Mutations in a minibinder against a DUF2271 protein

The target is a DUF2271 domain-containing protein from Pseudomonadota, possibly a single domain of it.

Target sequence: MKLPLTLAGTAALVAVSSGVAYARPVTITAQLADYGGYPAFLAVYIVNKAGAYQETLWVAGQRTSYYRHLRDWYRGAMRSNQPLDGVTGASVGSGNTLRVQANLSDVLINAGYRIQVDSAVEGGPAQPAEVSVPLDSAGAGKPVSGRGIIRRFTVSF

Starting binder, 87 residues: MVEYEFKDAASAAATLDEYLRDLDEPGTPYAVRLAVDGDRLTVTVEDRRGNLTVITLPSAADLSPSARARLERKDPEVAEQLRAALA

The predicted pose of the binder on its target:
């Protein structure tokens, strides 16, 4: 057995009877710098053109008492009352990489939406919106660096 | 789907240990599956919504004692797989 098989479990395609809403796979990769400290909580989420919270894609970290340190995400997520069941998992250690694969509606592409990440190191610094990249074709696959602990961040589709 | 890539075996083992502890302490339901390929151990954790978290260790020997105990308590088939992988 050469390949571990991983099942996708985030967004679902929805087809409407009078038309077809298309979704496409989007891969989000966050490689942390090897800062040598405690693991980081990350919230990966979508904001609209005005910066308003739309949807949580993934939260890396299970201890909900730490979620308030993911400031911009937490404020948006709590106001929305969107459930977090099924979109939380392990925190990300120093120097490790988180990869999130999600199916996103095509209407989000090139429409002013952004993929945004808040970071918070356990017992350490937190960076609201450490990365914020447009969900657009021009930037797809191009890496950026965060202001804090995210050394390399890409959104590919 | 969400995947974690680790800089080394110690980091992967620590992440798995912390994750299983964080699920078990509040009693969060989850299922586990193991795959062994050569020495390499892949642990798949499935939550009640079907989301998968996949963590790969270079060897079953890299499991912390507490992570091993949690996996073995979760499923008798998993316990048998771990015993075989460590034999």
């Amino acid at each position: 057995m050469k390949l571990p098989l991983t099942l996708a479990g985030t967004a679902a395609l929805v087809a409407v009877s009078s038309g077809v809403a298309y979704a496409r796979p989007v891969t989000i990769t966050a490689q942390l710098a090897d800062y040598g400290g405690y693991p980081a909580f990350l919230a990966v989420y979508i904001v609209n053109k005005a910066g308003a919270y739309q949807e949580t894609l993934w939260v890396a970290g299970q201890r909900t008492s730490y979620y308030r340190h993911l400031r911009d995400w937490y404020r948006g997520a709590m106001r929305s009352n969107q459930p977090l069941d099924g979109v939380t998992g392990a925190s990300v250690g120093s120097g490790n990489t988180l990869r999130v694969q999600a199916n996103l509606s095509d209407v989000l592409i090139n429409a002013g939406y952004r993929i945004q990440v808040d970071s918070a190191v356990e017992g350490g610094p937190a960076q609201p919106a450490e990365v914020s990249v447009p969900l657009d074709s021009a930037g797809a696959g191009k890496p950026v660096s965060g202001r804090g602990i995210i050394r390399r961040f890409t959104v590919s589709f | 789907m969400v995947e974690y890539e680790f800089k080394d075996a110690a980091s992967a083992a620590a992440t798995l240990d912390e994750y299983l502890r964080d699920l078990d302490e509040p009693g969060t339901p989850y299922a586990v599956r193991l795959a062994v390929d050569g020495d390499r151990l892949t642990v798949t954790v499935e939550d009640r919504r079907g989301n998968l978290t996949v963590i790969t260790l270079p060897s079953a020997a890299d499991l912390s004692p507490s992570a091993r105990a949690r996996l073995e308590r979760k499923d008798p088939e998993v316990a048998e797989q771990l015993r075989a992988a460590l034999a």

Nothing here has been tested at the bench: all structures and effects on binding are computed predictions.

The starting binder is the reference for p.Val2Met. Its Val2 lies in the first strand and rests against Trp58 and Val100 of the target. The mutation seems, in the model, to hurt binding. Methionine keeps these partners and reaches target Ala11, but the binder moves, and its Glu5 loses a salt bridge to target Arg99. A long, flexible side chain probably sits less well here than a compact one. Val2 stays.

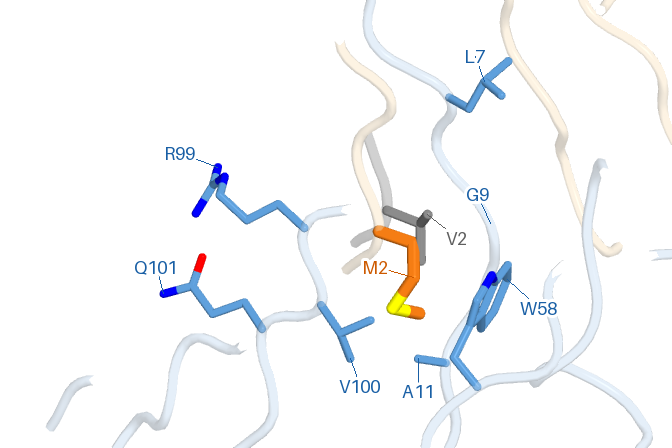
Binder mutation p.Val2Met near target Ala11, Trp58 and Val100, with the old side chain in gray, the new one in orange and target residues in blue. These views use one predicted model apiece and draw its polar contacts as dashes; only those that persist from model to model count as bonds in the text.

The mutation p.Asp37His alters the binder's second strand, where Asp37 has no lasting contact with the target. This variant is expected to bind about as well as the reference. Histidine also stays clear of the target, which probably explains why removing the charge matters so little. The mutation is not kept.

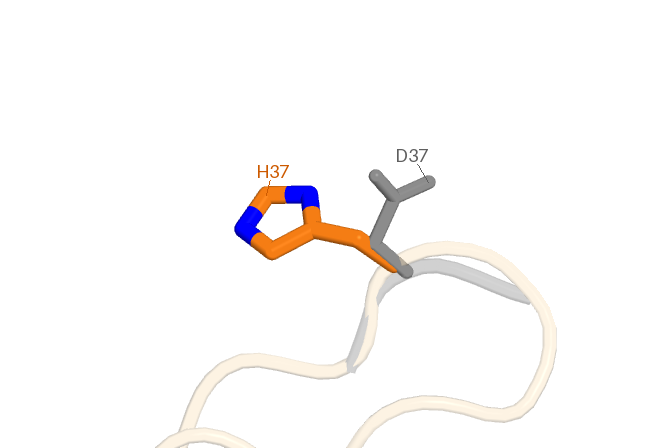
Binder mutation p.Asp37His, with the old binder laid onto the new pose and no target residue close enough to draw.

In the binder's first helix, p.Asp22Lys replaces a residue that lies against target Gln62 and Arg63 and forms a salt bridge with the arginine. Predicted binding worsens. Lys22 still touches Gln62 but no longer Arg63, and the binder's Lys7 and Arg49 lose contact with target Gly95 and Gly86, respectively. The likely cause is that an attraction to Arg63 has become a repulsion. The reference keeps Asp22.

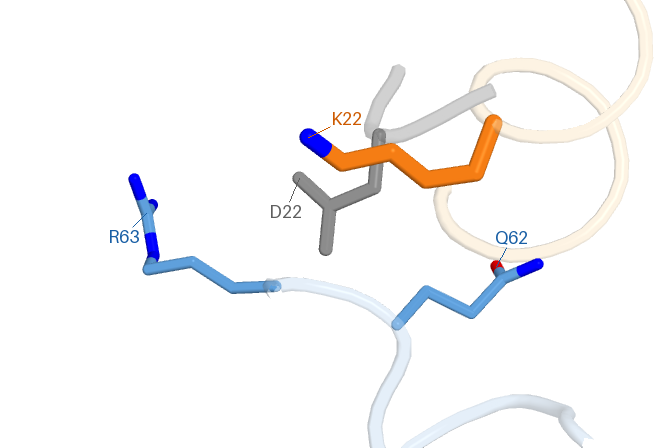
Binder mutation p.Asp22Lys beside target Gln62 and Arg63.

The variant p.Tyr4Asp changes the binder's first strand. Tyr4 fits against target Ala90 and Leu98, and makes hydrogen bonds to target Trp58 and the backbone of Ala90. The model suggests that the mutation badly hurts binding. It cannot place this variant on the target with confidence, so there are no new contacts to read. Aspartate is presumably too short to fill the space of the ring, and its charge is costly to bury among nonpolar groups. Tyr4 is retained.

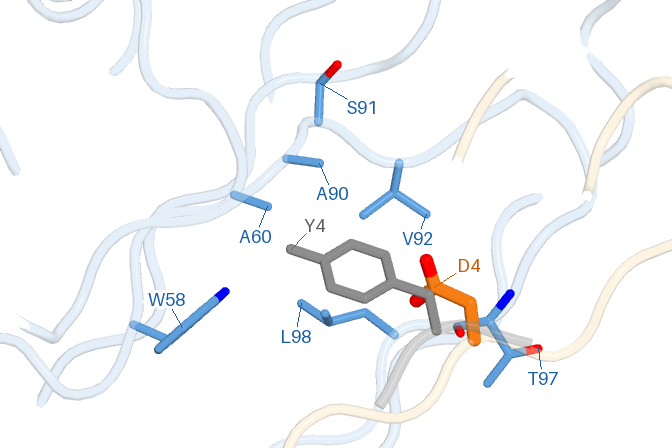
Binder mutation p.Tyr4Asp among target Trp58, Ala90, Val92 and Leu98.

With p.Val2Thr, the binder valine that meets target Trp58 and Val100 exchanges a methyl group for a hydroxyl. This variant is predicted to bind more strongly than the reference. Thr2 stays against Trp58 and now touches target Leu98 in place of Val100. Like valine, threonine is short and branched at the beta carbon, a shape that favors a strand. Its hydroxyl may suit a partly exposed site, but no new hydrogen bond to the target accounts for the gain. This variant becomes the reference.

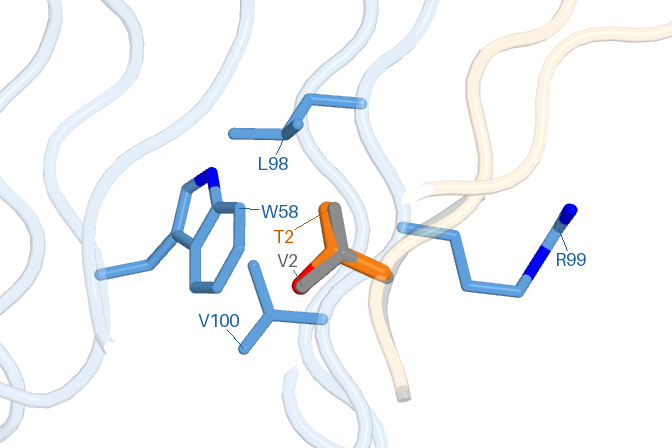
Binder mutation p.Val2Thr near target Trp58, Leu98 and Val100.

The mutation p.Leu23Gly removes a side chain from the binder's first helix that only grazes target Gln62. Computed binding falls sharply. Gly23 remains at the edge of Gln62, but the binder settles differently: its Glu3 takes over from Glu5 in the salt bridge with target Arg99, and its Glu18 gains a hydrogen bond to target Ser91. The contacts at position 23 do not explain the loss. Glycine favors helices poorly, and the leucine may help hold the binder's own fold together. Leu23 stays.

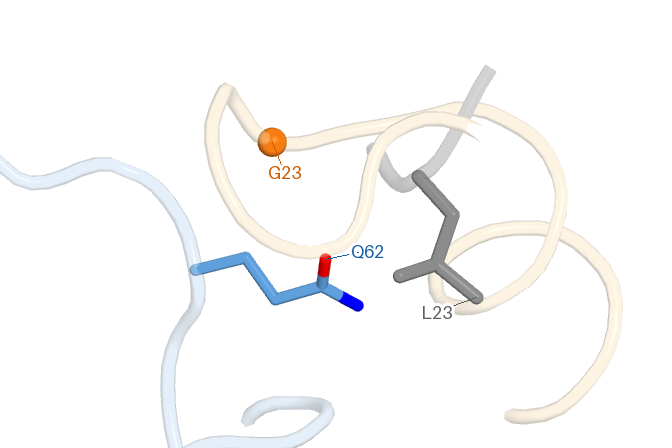
Binder mutation p.Leu23Gly near target Gln62, with the old binder laid onto the new pose.

The variant p.Tyr4Asn returns to the binder tyrosine, which in the present reference touches target Ala90, Val92 and Leu98 and still hydrogen bonds to Trp58 and the Ala90 backbone. The mutation appears very harmful to predicted binding. Again no reliable arrangement of the complex emerges. Asparagine is about the size of aspartate but neutral, so charge alone is unlikely to explain the earlier result. Both lack the broad nonpolar face of the ring. The reference is unchanged.

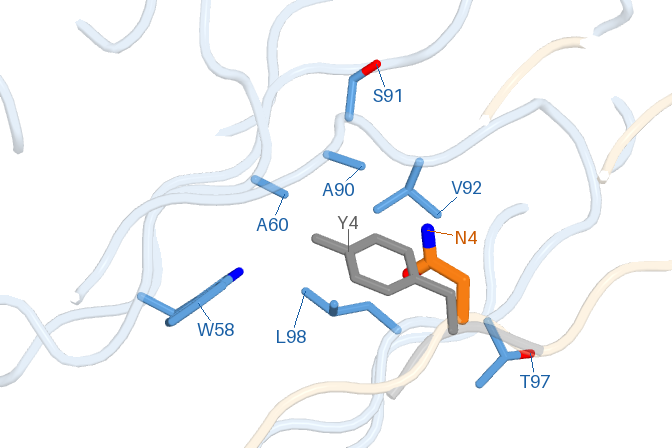
Binder mutation p.Tyr4Asn among target Trp58, Ala90, Val92 and Leu98.

In p.Thr2Lys, a long, positively charged side chain replaces the binder threonine that lies against target Trp58 and Leu98. Binding is expected to be far weaker than that of the reference. Lys2 touches target Trp58 and Val100, and salt bridges appear elsewhere, from binder Glu3 to target Arg99 and from binder Glu25 to target Arg63. These evidently do not compensate. As with methionine, an unbranched side chain probably supports the strand less well, and here it also brings a charge to a nonpolar patch. Thr2 is retained.

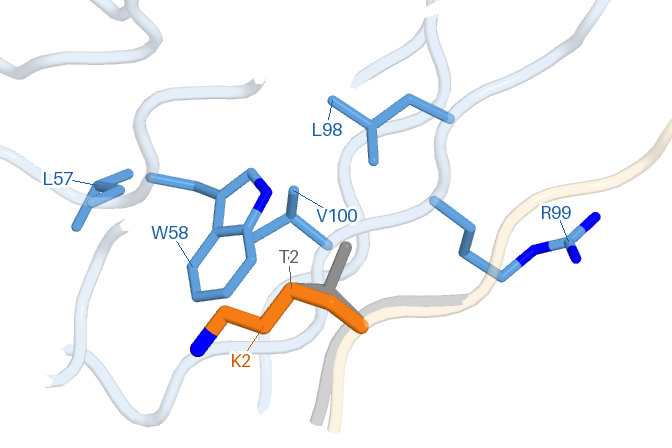
Binder mutation p.Thr2Lys near target Trp58, Leu98 and Val100.

The mutation p.Arg49Lys falls in a binder loop, where Arg49 leans on target Asp85 and Gly86. Predicted binding holds at about the reference level. Lys49 touches the same residues, which suggests that either long, positive side chain serves beside this acidic part of the target. The reference keeps Arg49.

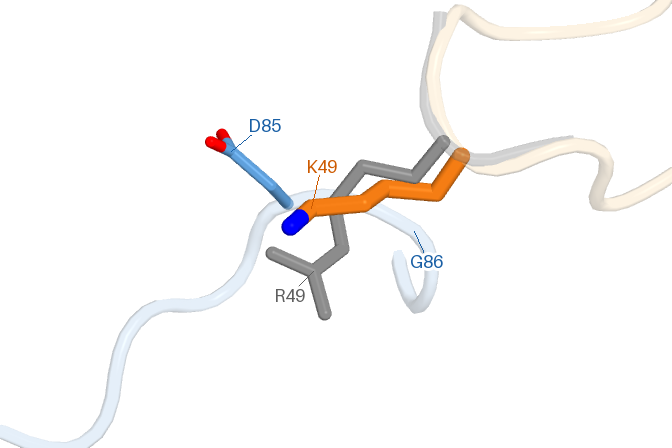
Binder mutation p.Arg49Lys beside target Asp85 and Gly86.

The variant p.Tyr4Pro puts proline in place of the binder tyrosine, with its hydrogen bonds and its contacts to target Ala90, Val92 and Leu98. In the model this seems to do great damage to binding. The position of the binder on the target becomes uncertain. Besides losing the aromatic ring, the variant probably has a distorted first strand, since proline restricts the backbone and has no amide hydrogen. That would matter because the flanking binder residues Glu3 and Glu5 make backbone hydrogen bonds to target Arg99 and Thr97. The mutation is discarded.

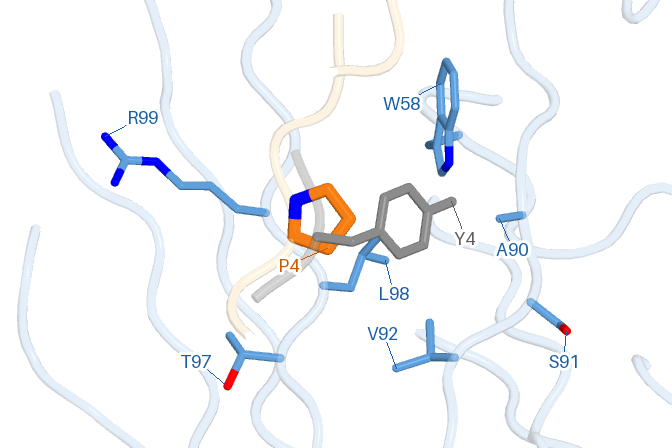
Binder mutation p.Tyr4Pro near target Trp58, Ala90, Val92, Thr97 and Leu98.

In the binder's first helix, p.Tyr19Leu replaces a ring that covers target Gln62, Gly89 and Ala90. The variant should, by prediction, bind more strongly than the reference. Leu19 keeps the contact with Gly89. The neighboring binder residue Glu18 leaves the like charge of target Glu122, touches target Ala90, and hydrogen bonds to both the side chain and the backbone of target Ser91. A smaller nonpolar residue may let the helix sit better against this loop. The gain comes although binder Asp22 loses its salt bridge to target Arg63, so that bridge appears dispensable. The new reference is p.Val2Thr/p.Tyr19Leu.

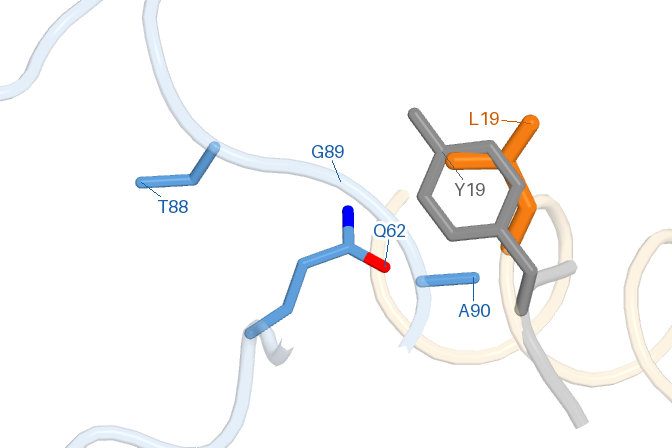
Binder mutation p.Tyr19Leu near target Gln62, Gly89 and Ala90.

The mutation p.Phe6Glu lies in the loop after the binder's first strand, where Phe6 rests on target Asn96. Modelled binding worsens greatly. Glu6 keeps that contact and adds a hydrogen bond to Asn96, yet binder Leu19 loses touch with target Gly89. The ring may help to position the binder's helix relative to its strand, a job that a charged side chain would do poorly. Phe6 stays.

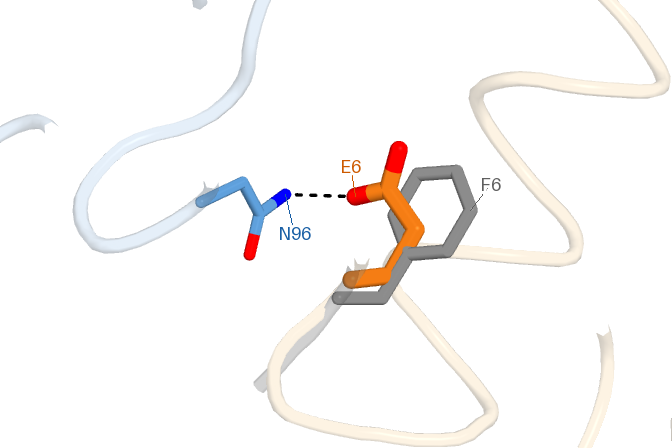
Binder mutation p.Phe6Glu beside target Asn96.

The variant p.Phe6Asn replaces the same binder ring, next to target Asn96, with a neutral amide. The prediction is that this hurts binding. Asn6 touches Asn96 and hydrogen bonds to it, and binder Leu19 again parts from target Gly89. The penalty is smaller than with glutamate, perhaps because no charge is introduced. In neither variant does a new hydrogen bond seem to make up for the lost nonpolar bulk. The reference is unchanged.

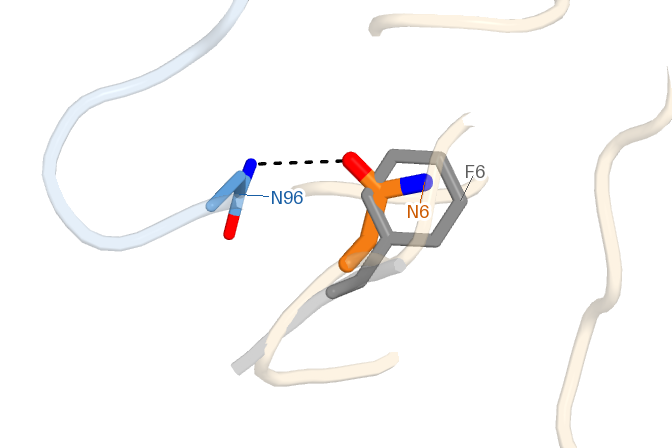
Binder mutation p.Phe6Asn beside target Asn96.

The mutation p.Tyr4Phe removes the hydroxyl from binder Tyr4, which in this reference touches target Ala90 and Leu98 and hydrogen bonds to the Ala90 backbone. Stronger binding than the reference is expected. Phe4 stays against Leu98 and gives up Ala90 and the hydrogen bond. Around it, binder Thr2 moves from target Leu98 to Val100, binder Glu3 comes against target Arg99, and binder Arg48 forms a salt bridge with target Asp85. The ring thus appears to be the valuable part of tyrosine, while the hydroxyl may cost more to bury than its bond repays. The reference is now p.Val2Thr/p.Tyr4Phe/p.Tyr19Leu.

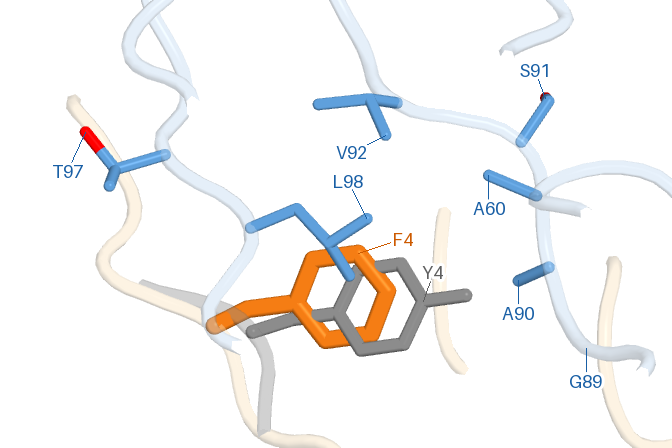
Binder mutation p.Tyr4Phe among target Ala90, Val92 and Leu98.

In p.Leu19Asn, a polar side chain of similar size replaces the binder leucine, which now lies against target Gly89 and Ala90. Computed binding drops steeply. Asn19 only brushes Ala90, and binder Glu3 loses its close fit with target Arg99. These small target residues probably need a nonpolar partner, which both tyrosine and leucine provide. Asparagine is also a poorer helix former than leucine. Leu19 is retained.

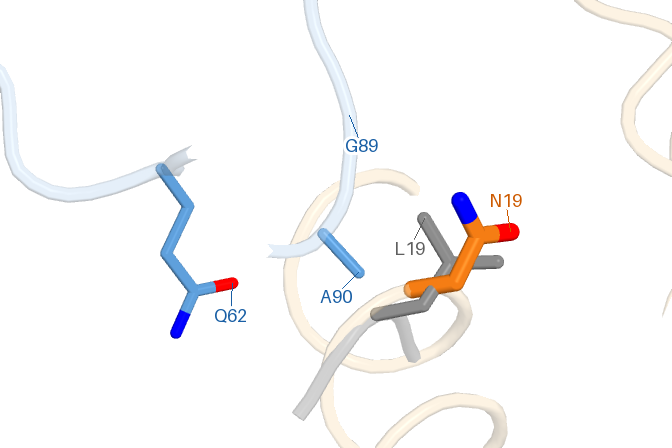
Binder mutation p.Leu19Asn near target Gln62, Gly89 and Ala90.

The variant p.Phe4Met exchanges the binder ring that rests on target Leu98 for a flexible nonpolar chain. The mutation looks highly unfavorable for predicted binding. Met4 touches target Val92 instead, and the binder is displaced, with its Glu18 leaving target Ala90 and returning close to the like charge of target Glu122. Nonpolar character alone therefore seems insufficient, and a flat, rigid ring may be needed to fix the binder's position. Phe4 stays.

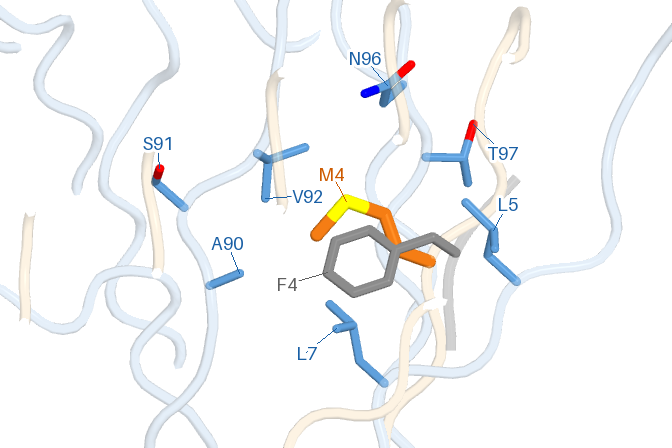
Binder mutation p.Phe4Met near target Ala90, Val92 and Thr97.

The best design overall is p.Val2Thr/p.Tyr4Phe/p.Tyr19Leu. It is predicted to bind far better than the starting binder, and its interface is modelled with confidence.

Final sequence: MTEFEFKDAASAAATLDELLRDLDEPGTPYAVRLAVDGDRLTVTVEDRRGNLTVITLPSAADLSPSARARLERKDPEVAEQLRAALA

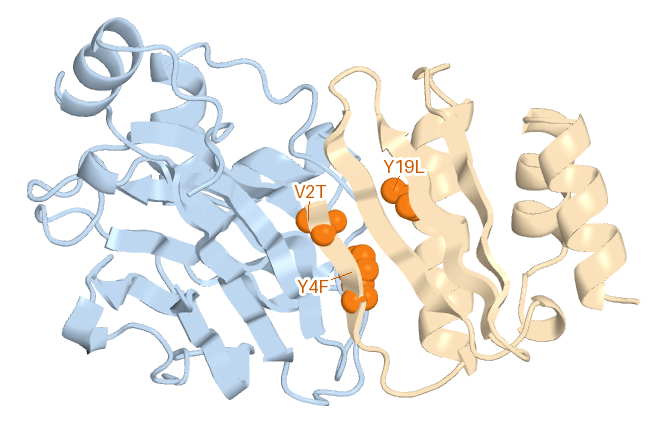
The whole final complex, with the target in pale blue, the binder in pale orange and the side chains that differ from the start as orange spheres.

For this target, the predictions favor a binder whose first strand pairs with the target strand from Thr97 to Gln101, through the backbone of binder Met1, Glu3 and Glu5. Position 2 does best with a short, branched side chain, preferably threonine, against target Trp58 and Val100. Position 4 calls for an aromatic ring against target Leu98, with phenylalanine ahead of tyrosine. Position 6 favors phenylalanine over polar replacements beside target Asn96. In the helix, position 19 favors leucine against target Gly89 and Ala90, which goes together with hydrogen bonds from binder Glu18 to target Ser91.

Complementary charges surround these positions in the final model: binder Glu3 and Glu5 meet target Arg99, binder Lys7 meets target Asp34, and binder Arg48 and Arg49 meet target Asp85. Of these binder residues only Arg49 is varied, and lysine does about as well. The predictions argue against methionine or lysine at position 2, nonaromatic residues at position 4, polar substitutes at positions 6 and 19, a positive charge at position 22 facing target Arg63, and glycine at position 23. They favor well-fitted side chains and a well-supported strand and helix over extra hydrogen bonds or salt bridges gained at their expense.